The starting design was a 64-residue minibinder directed at a CopG family ribbon-helix-helix protein from a Candidatus Methanomethylophilaceae archaeon. All structures and binding effects described here are computational predictions, not measurements.

Target: MGIVSVSLDDESMESLDAIASAFGLKGRSEAVRLAIRTTVAELKDEEEFNGPVEGVMIIVHEHHCNQWVNLIQHKYNEAIKTQMHSHLKNGKCLELMIISGDGASIKDMMHEIQSTGEAKYLKFVRS

Starting design: SEEEEEKAEKMERLRRAVQELMRIKRSLGGDVNDPEFQSQLRRIAEILARMKGIEAKEDYFKVQ

In silico complex, binder last:
């Protein structure tokens, strides 16, 4: 374990406090460690999406919020090989999309889905 | 051989993906033994296996 001193602006300090509060952490040191682990995971995810990818995209959304799903299906049609739709007991919809396409496009797809604010759950299971 | 190692790696990744899908279904409050889900899961696994040039094994679908 090492100790380092860093200088952070007010915005960064506020962000660490926000992270600590949101995740129930005791202080800024824990928030920094979490942020480092999260960033490392993001870097590894970007490497995983280098080149072609195959897998299953899992999306949960509210029953009445299907217009954006249709737009996503249209825009990313080439990468979506098959789609299956189910209803969950809690009134939500489960979408399962079999994916085969360029990794960068799939990252864009996930970002676009998340940016809608309508996906209650989003995960890509790479096979 | 290199070819055998690549096939084994693809099979293991498919097995993990199938198991992960079942885990996700359970975490969303579903029953992994539901016949319709199992049918969908097997279709997904078959499509993925075909894309990879391998075959899915029955033990991939066993609930842990």
């Amino acid at each position: 374990m090492g100790i380092v001193s860093v200088s952070l602006d007010d915005e960064s300090m506020e962000s660490l406090d926000a992270i600590a509060s949101a995740f129930g952490l005791k202080g800024r040191s824990e928030a920094v460690r979490l942020a480092i682990r999260t960033t490392v995971a993001e870097l590894k995810d970007e490497e995983e999406f280098n080149g072609p990818v195959e897998g299953v995209m899992i999306i949960v959304h509210e029953h009445h919020c299907n217009q954006w799903v249709n737009l996503i299906q249209h825009k990313y049609n080439e990468a979506i090989k098959t789609q299956m739709h189910s209803h969950l007991k809690n009134g939500k919809c489960l979408e399962l999309m079999i994916i085969s396409g360029d990794g960068a496009s799939i990252k864009d797809m996930m970002h676009e889905i998340q940016s809608t604010g309508e996906a209650k759950y989003l995960k890509f299971v790479r096979s | 051989s290199e070819e055998e190692e690549e096939k084994a790696e693809k099979m293991e990744r498919l097995r993990r993906a199938v198991q992960e899908l079942m885990r996700i279904k359970r975490s969303l409050g579903g029953d992994v033994n539901d016949p319709e889900f199992q049918s969908q899961l097997r279709r997904i696994a078959e499509i993925l296996a075909r894309m990879k040039g391998i075959e899915a094994k029955e033990d991939y679908f066993k609930v842990q």

The binder laid two helices across the target's β-strands. From helix 1, L21, I24 and L28 covered a largely nonpolar stretch formed by target V56, I58, V60 and Y121, while E20 made a salt bridge with target K123. From helix 2, Q40, R43, I44 and I47 met a patch comprising target T82, M84, L96 and I98. Binder R13, A17, L48 and K52 gathered around the target's last residue, S127, and M51 lay against target E54.

Each variant was built on the best design available at that point, called the template, and compared with it.

## Variant 1: L28R

The L28R variant was predicted to lose much of the template's binding strength. L28 had rested against target V60 and Y121, whereas the arginine variant could not be placed reliably on the target. A charged group was probably a poor substitute for leucine on this hydrophobic surface.

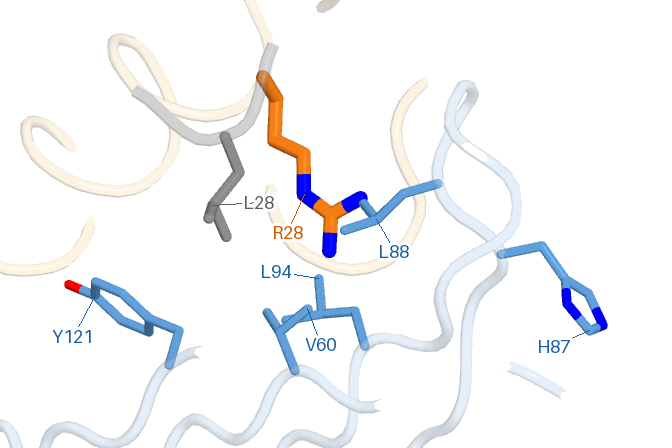
L28R overlaid on the template's pose near target V60, L94 and Y121, with the old side chain in gray, the new one in orange and target residues in blue. Dashes in these pictures mark polar contacts in a single prediction; the text follows the consensus of the predictions, so the two can differ.

## Variant 2: R13Y

Given R13Y, the variant was expected to fall far short of the template in binding. R13 had contacted target S127 and hydrogen-bonded to its backbone, despite lying near the like-charged target R126. Tyrosine removed that potential repulsion, yet left the binder's position uncertain. Arginine's flexible reach and positive charge may have mattered more beside the target's C-terminus.

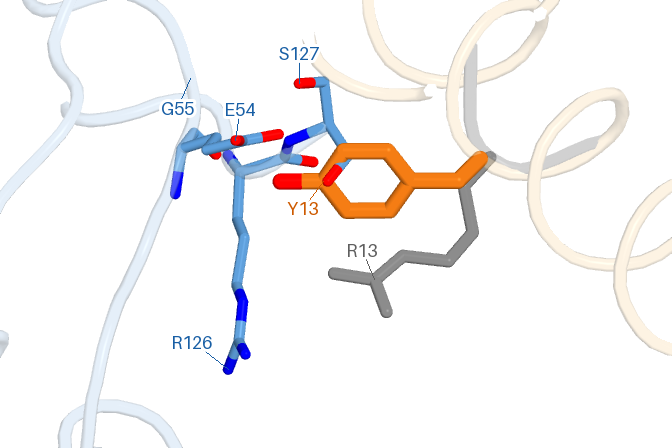
R13Y overlaid on the template's pose, with target E54, G55, R126 and S127.

## Variant 3: A17R

Evaluation of A17R suggested much poorer binding. The alanine had sat against target S127, and no dependable complex emerged with arginine in its place. The mutation may have brought unwelcome positive charge close to binder R13 and target R126.

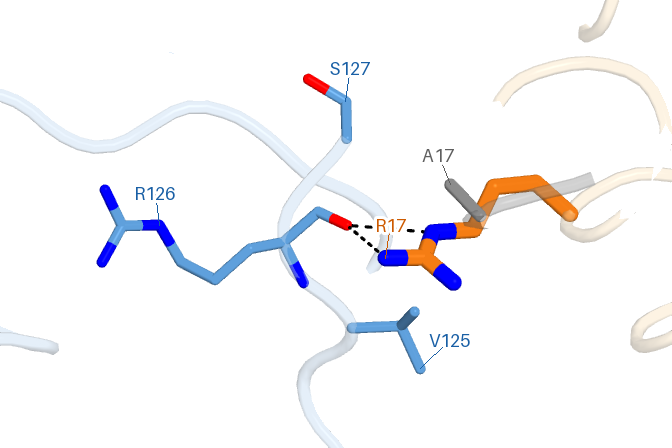
A17R beside target V125, R126 and S127.

## Variant 4: I24L, R43F and K52F

Together, I24L, R43F and K52F greatly weakened the predicted interaction. In the template, I24 had touched target I58, Y121 and K123, R43 had touched target M84, and K52 had made a salt bridge with target E54 and hydrogen bonds to S127.

The variant docked differently. Neither L24 nor F43 kept a consistent contact, and F52 lay against target V60 and Y121. Losing the polar anchor at position 52 might have allowed this shift, but the three mutations were not separated.

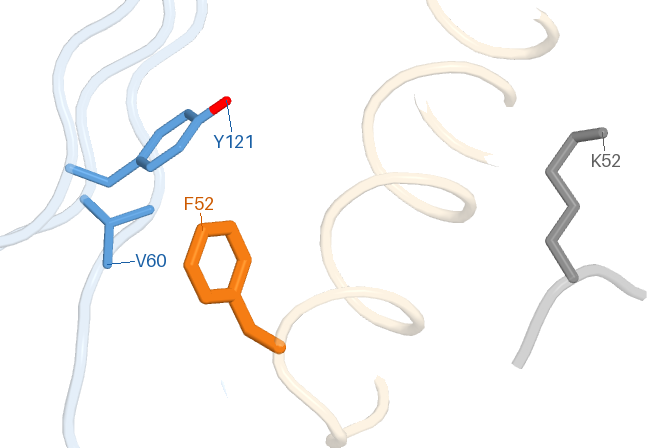
K52F near target V60 and Y121, with the template laid onto the variant's pose.

## Variant 5: E20F, Q40M and I47W

With E20F, Q40M and I47W, binding was expected to fall well below that of the template. E20 had paired with target K123 and touched V125, Q40 had met target M84, and I47 had fitted against target T82 and I98. The variant had no well-defined placement. Loss of the salt bridge and crowding by tryptophan were both plausible causes, although this combination could not distinguish them.

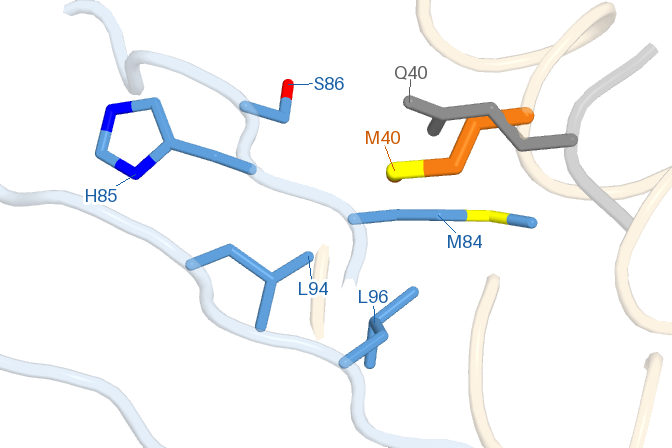
Q40M with target M84, H85, S86, L94 and L96.

## Variant 6: L48V

The calculation for L48V pointed to a large loss of binding. L48 had reached target G55 and S127, and with valine the complex was no longer modelled convincingly. Valine is shorter and less suited to a helix, so it may have left a gap or disturbed helix 2. Hydrophobicity alone appeared insufficient here.

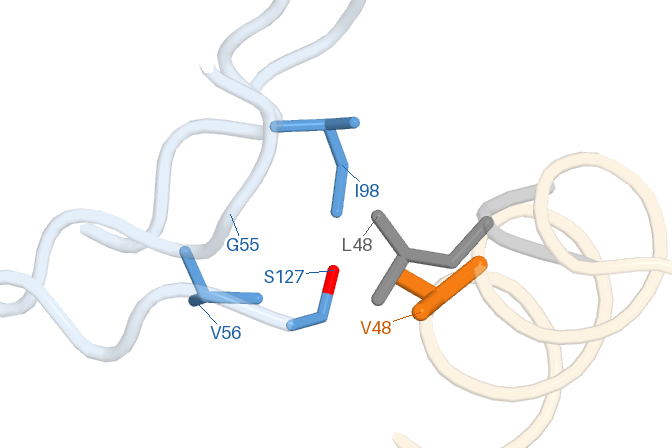
L48V among target G55, V56, I98 and S127.

## Variant 7: R13M, L28M and R43A

The variant carrying R13M, L28M and R43A made a far weaker predicted interaction than the template. The original residues had contacted three separate target sites: S127, the V60 and Y121 pair, and M84, respectively. No trustworthy pose remained. Removing a hydrogen bond at 13, reshaping the side chain at 28 and truncating that at 43 could each have contributed.

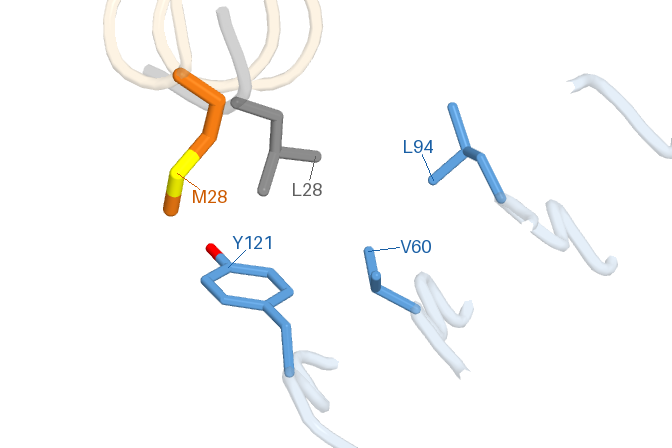
L28M overlaid on the template's pose, with target V60, L94 and Y121.

## Variant 8: E20R, L21Y and Q40M

Given E20R, L21Y and Q40M, the variant was expected to bind far less well than the template. Its orientation on the target was unresolved. E20R placed a positive charge where glutamate had paired with target K123, and L21Y put a larger, partly polar ring where leucine had met target V56 and I58. Either could have been disruptive, and the effect of Q40M beside target M84 could not be read separately.

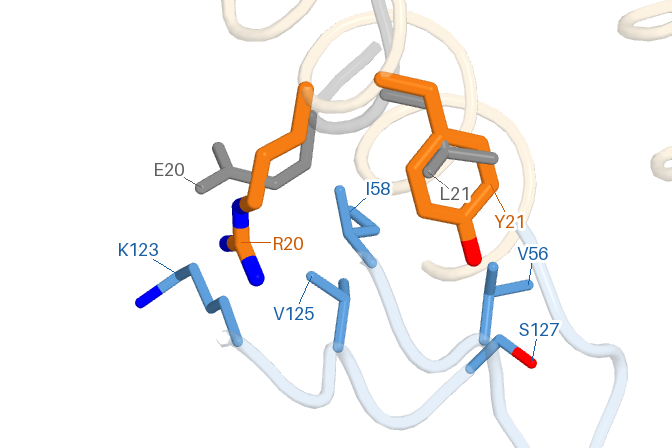
L21Y and E20R with target V56, I58, K123, V125 and S127.

## Variant 9: L21W, R23Y and I44F

Modelling L21W, R23Y and I44F together indicated much poorer binding. L21 had lain against target V56 and I58, and I44 against target M84, L96 and I98, while R23 had no regular partner. The variant did not settle into a clear binding mode. Two bulky rings in the middle of the interface may have held the helices away from the strands, though no single mutation could be blamed.

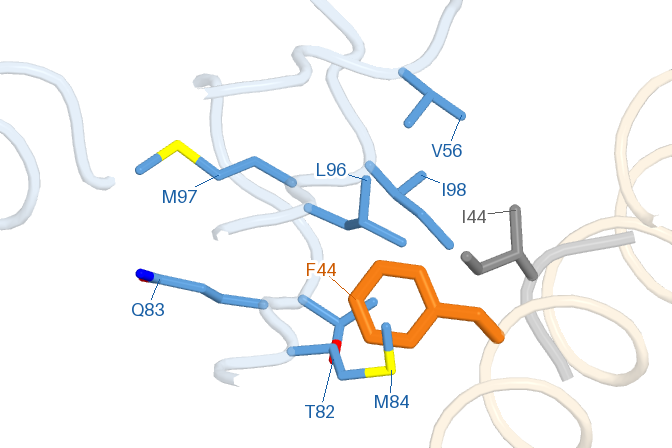
I44F near target V56, T82, M84, L96 and I98.

## Variant 10: Q40K

Q40K sharply reduced the predicted strength of the interaction. The neutral glutamine had rested on target M84, but the lysine variant lacked a reliable pose. A full charge may have been costly next to the nonpolar methionine.

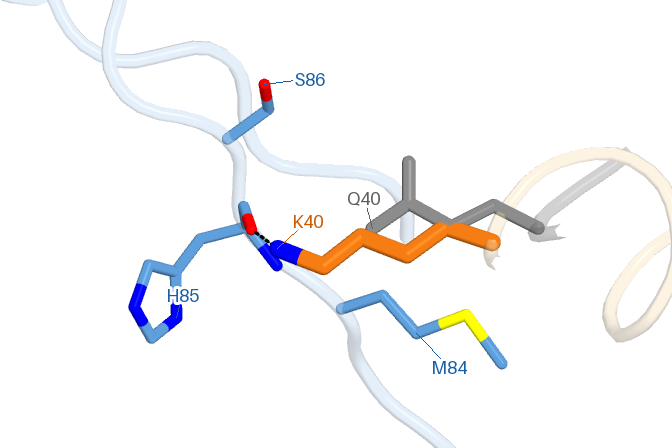
Q40K beside target M84, H85 and S86.

## Variant 11: Q40E

With Q40E, the variant was expected to trail the template by a wide margin. Glutamate nearly matches the shape of the glutamine that had touched target M84, yet the binder's placement again became uncertain. Taken with Q40K, this suggested that the site disfavored charge of either sign.

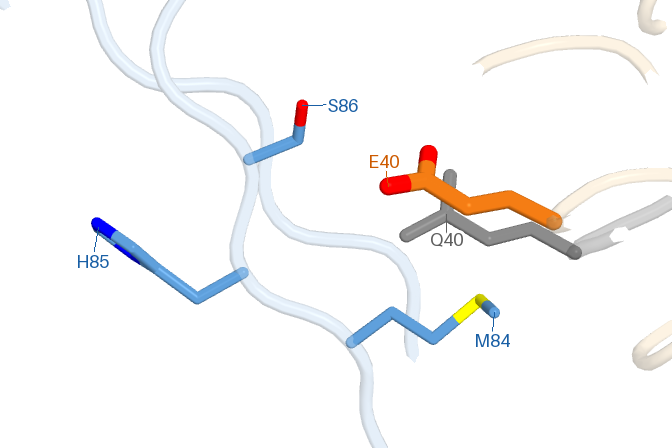
Q40E beside target M84, H85 and S86.

## Variant 12: R50K

Evaluation of R50K suggested better binding. Neither arginine nor lysine at this helix 2 position made a lasting contact with the target, so the contacts did not explain the gain. R50K was carried forward in the new template.

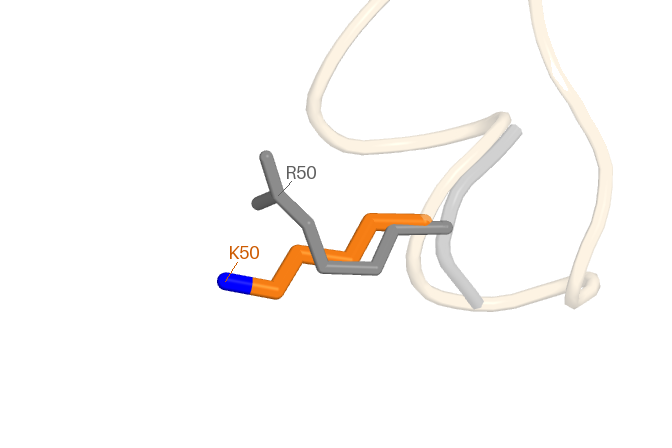
R50K, with no target residue near enough to be drawn.

## Variant 13: S27Q

The S27Q variant gained predicted strength over the R50K template. Serine had made no sustained contact, whereas the longer glutamine just grazed target Y121. So light a contact offered only a partial explanation, and glutamine's greater preference for helices may also have helped helix 1. S27Q joined R50K in the template.

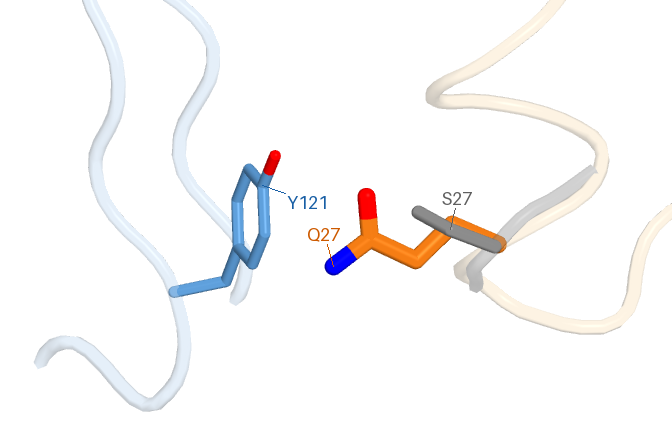
S27Q near target Y121.

## Variant 14: Q40M

Given Q40M alone, the variant was expected to roughly equal the template in binding. Methionine kept glutamine's contact with target M84 and also reached target S86 and L96, but the wider contact brought no clear benefit. Its tolerance fitted a preference for uncharged residues here and hinted that the accompanying mutations drove the losses in variants 5 and 8, although those used an earlier template. Q40 was retained.

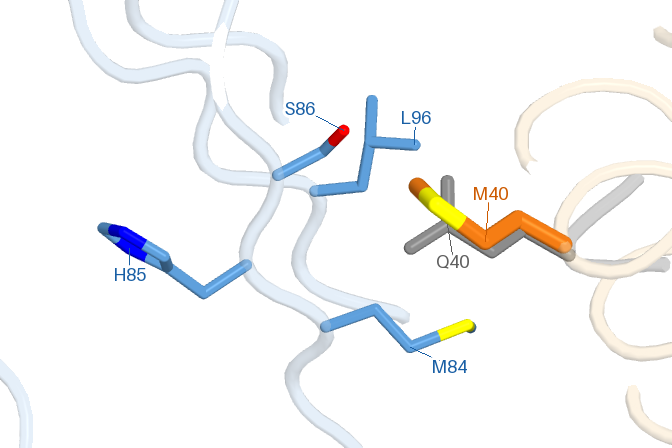
Q40M with target M84, H85, S86 and L96.

## Variant 15: R13M

The calculation for R13M alone indicated much poorer binding. In this template R13 still lay against target S127, though without its earlier hydrogen bond, and the methionine variant could not be positioned with any certainty. As with R13Y, the result suggested a need for arginine's charge or shape that a nonpolar chain did not meet. The template was unchanged.

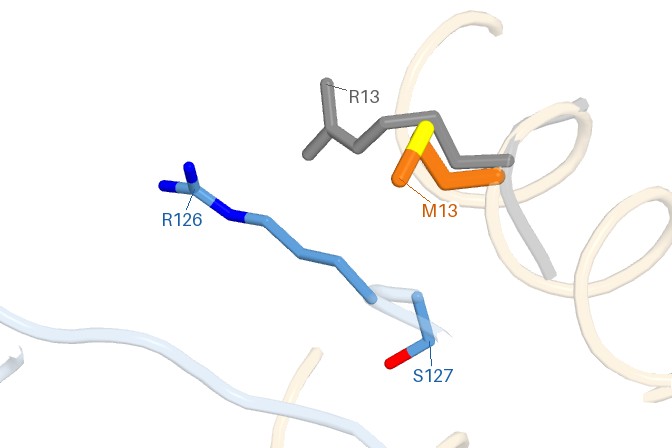
R13M overlaid on the template's pose, with target R126 and S127.

## Variant 16: A17L, K25Y and S39G

Combining A17L, K25Y and S39G strengthened the predicted interaction relative to the template. Alanine at 17 had touched only target S127, while leucine also reached target V56 and V125. Lysine at 25 had only brushed target L88, while tyrosine lay against both L88 and L94. Position 39 had no persistent contact before or after.

Elsewhere, binder E20 lost its salt bridge with target K123, L21 lost a contact with target V125, and K52 lost its hydrogen bond to the target S127 backbone. Broader nonpolar coverage plausibly outweighed these losses, but no mutation was tested alone. All three were kept.

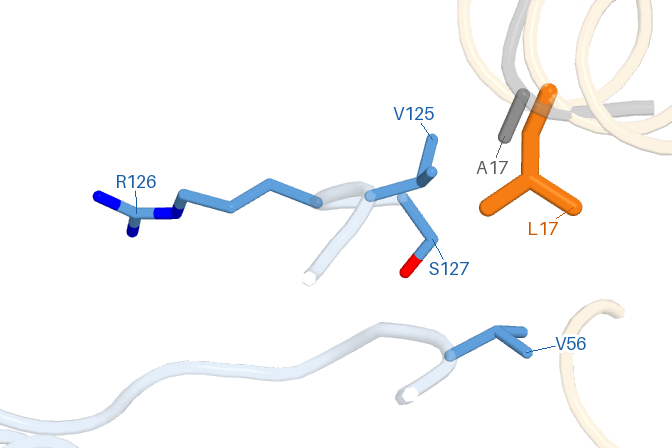
A17L among target V56, V125, R126 and S127.

## Final design

The best design overall carried A17L, K25Y, S27Q, S39G and R50K. It was predicted to bind far better than the starting design, and its interface was modelled with confidence.

Final design: SEEEEEKAEKMERLRRLVQELMRIYRQLGGDVNDPEFQGQLRRIAEILAKMKGIEAKEDYFKVQ

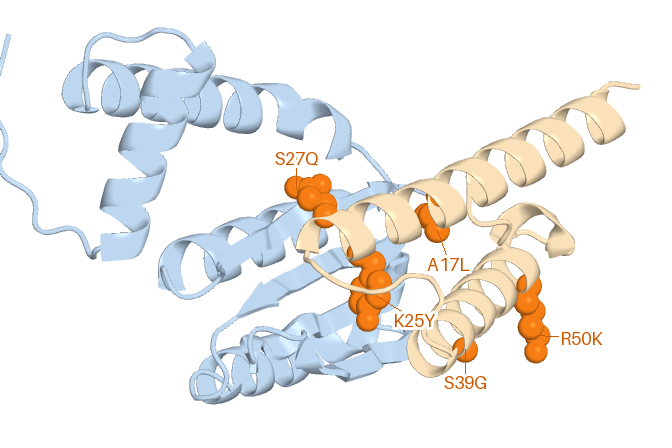
The final complex, with the target in pale blue, the binder in pale orange and the side chains that differ from the starting design as orange spheres.

The predictions favored a binder that covered the target's strands with medium-sized aliphatic side chains: L21, I24 and L28 over target V56, I58, V60 and Y121, and I44, I47 and L48 around target M84, L96 and I98. The best design extended this surface with L17 toward target V125 and Y25 toward target L88 and L94, although their separate contributions were unknown. Near the target's C-terminus, the models favored arginine at binder position 13 and retained K52, which paired with target E54 and hydrogen-bonded to S127. Position 40, beside target M84, suited uncharged glutamine or methionine. Q27 and K50 were also favored, despite little or no direct contact.

The changes to avoid, by these predictions, were arginine at binder position 17 or 28, either charge at 40, valine at 48, and tyrosine or methionine at 13. Aromatic residues at 21, 44, 47 and 52 also warranted caution, though they were disfavored only in combination with other mutations.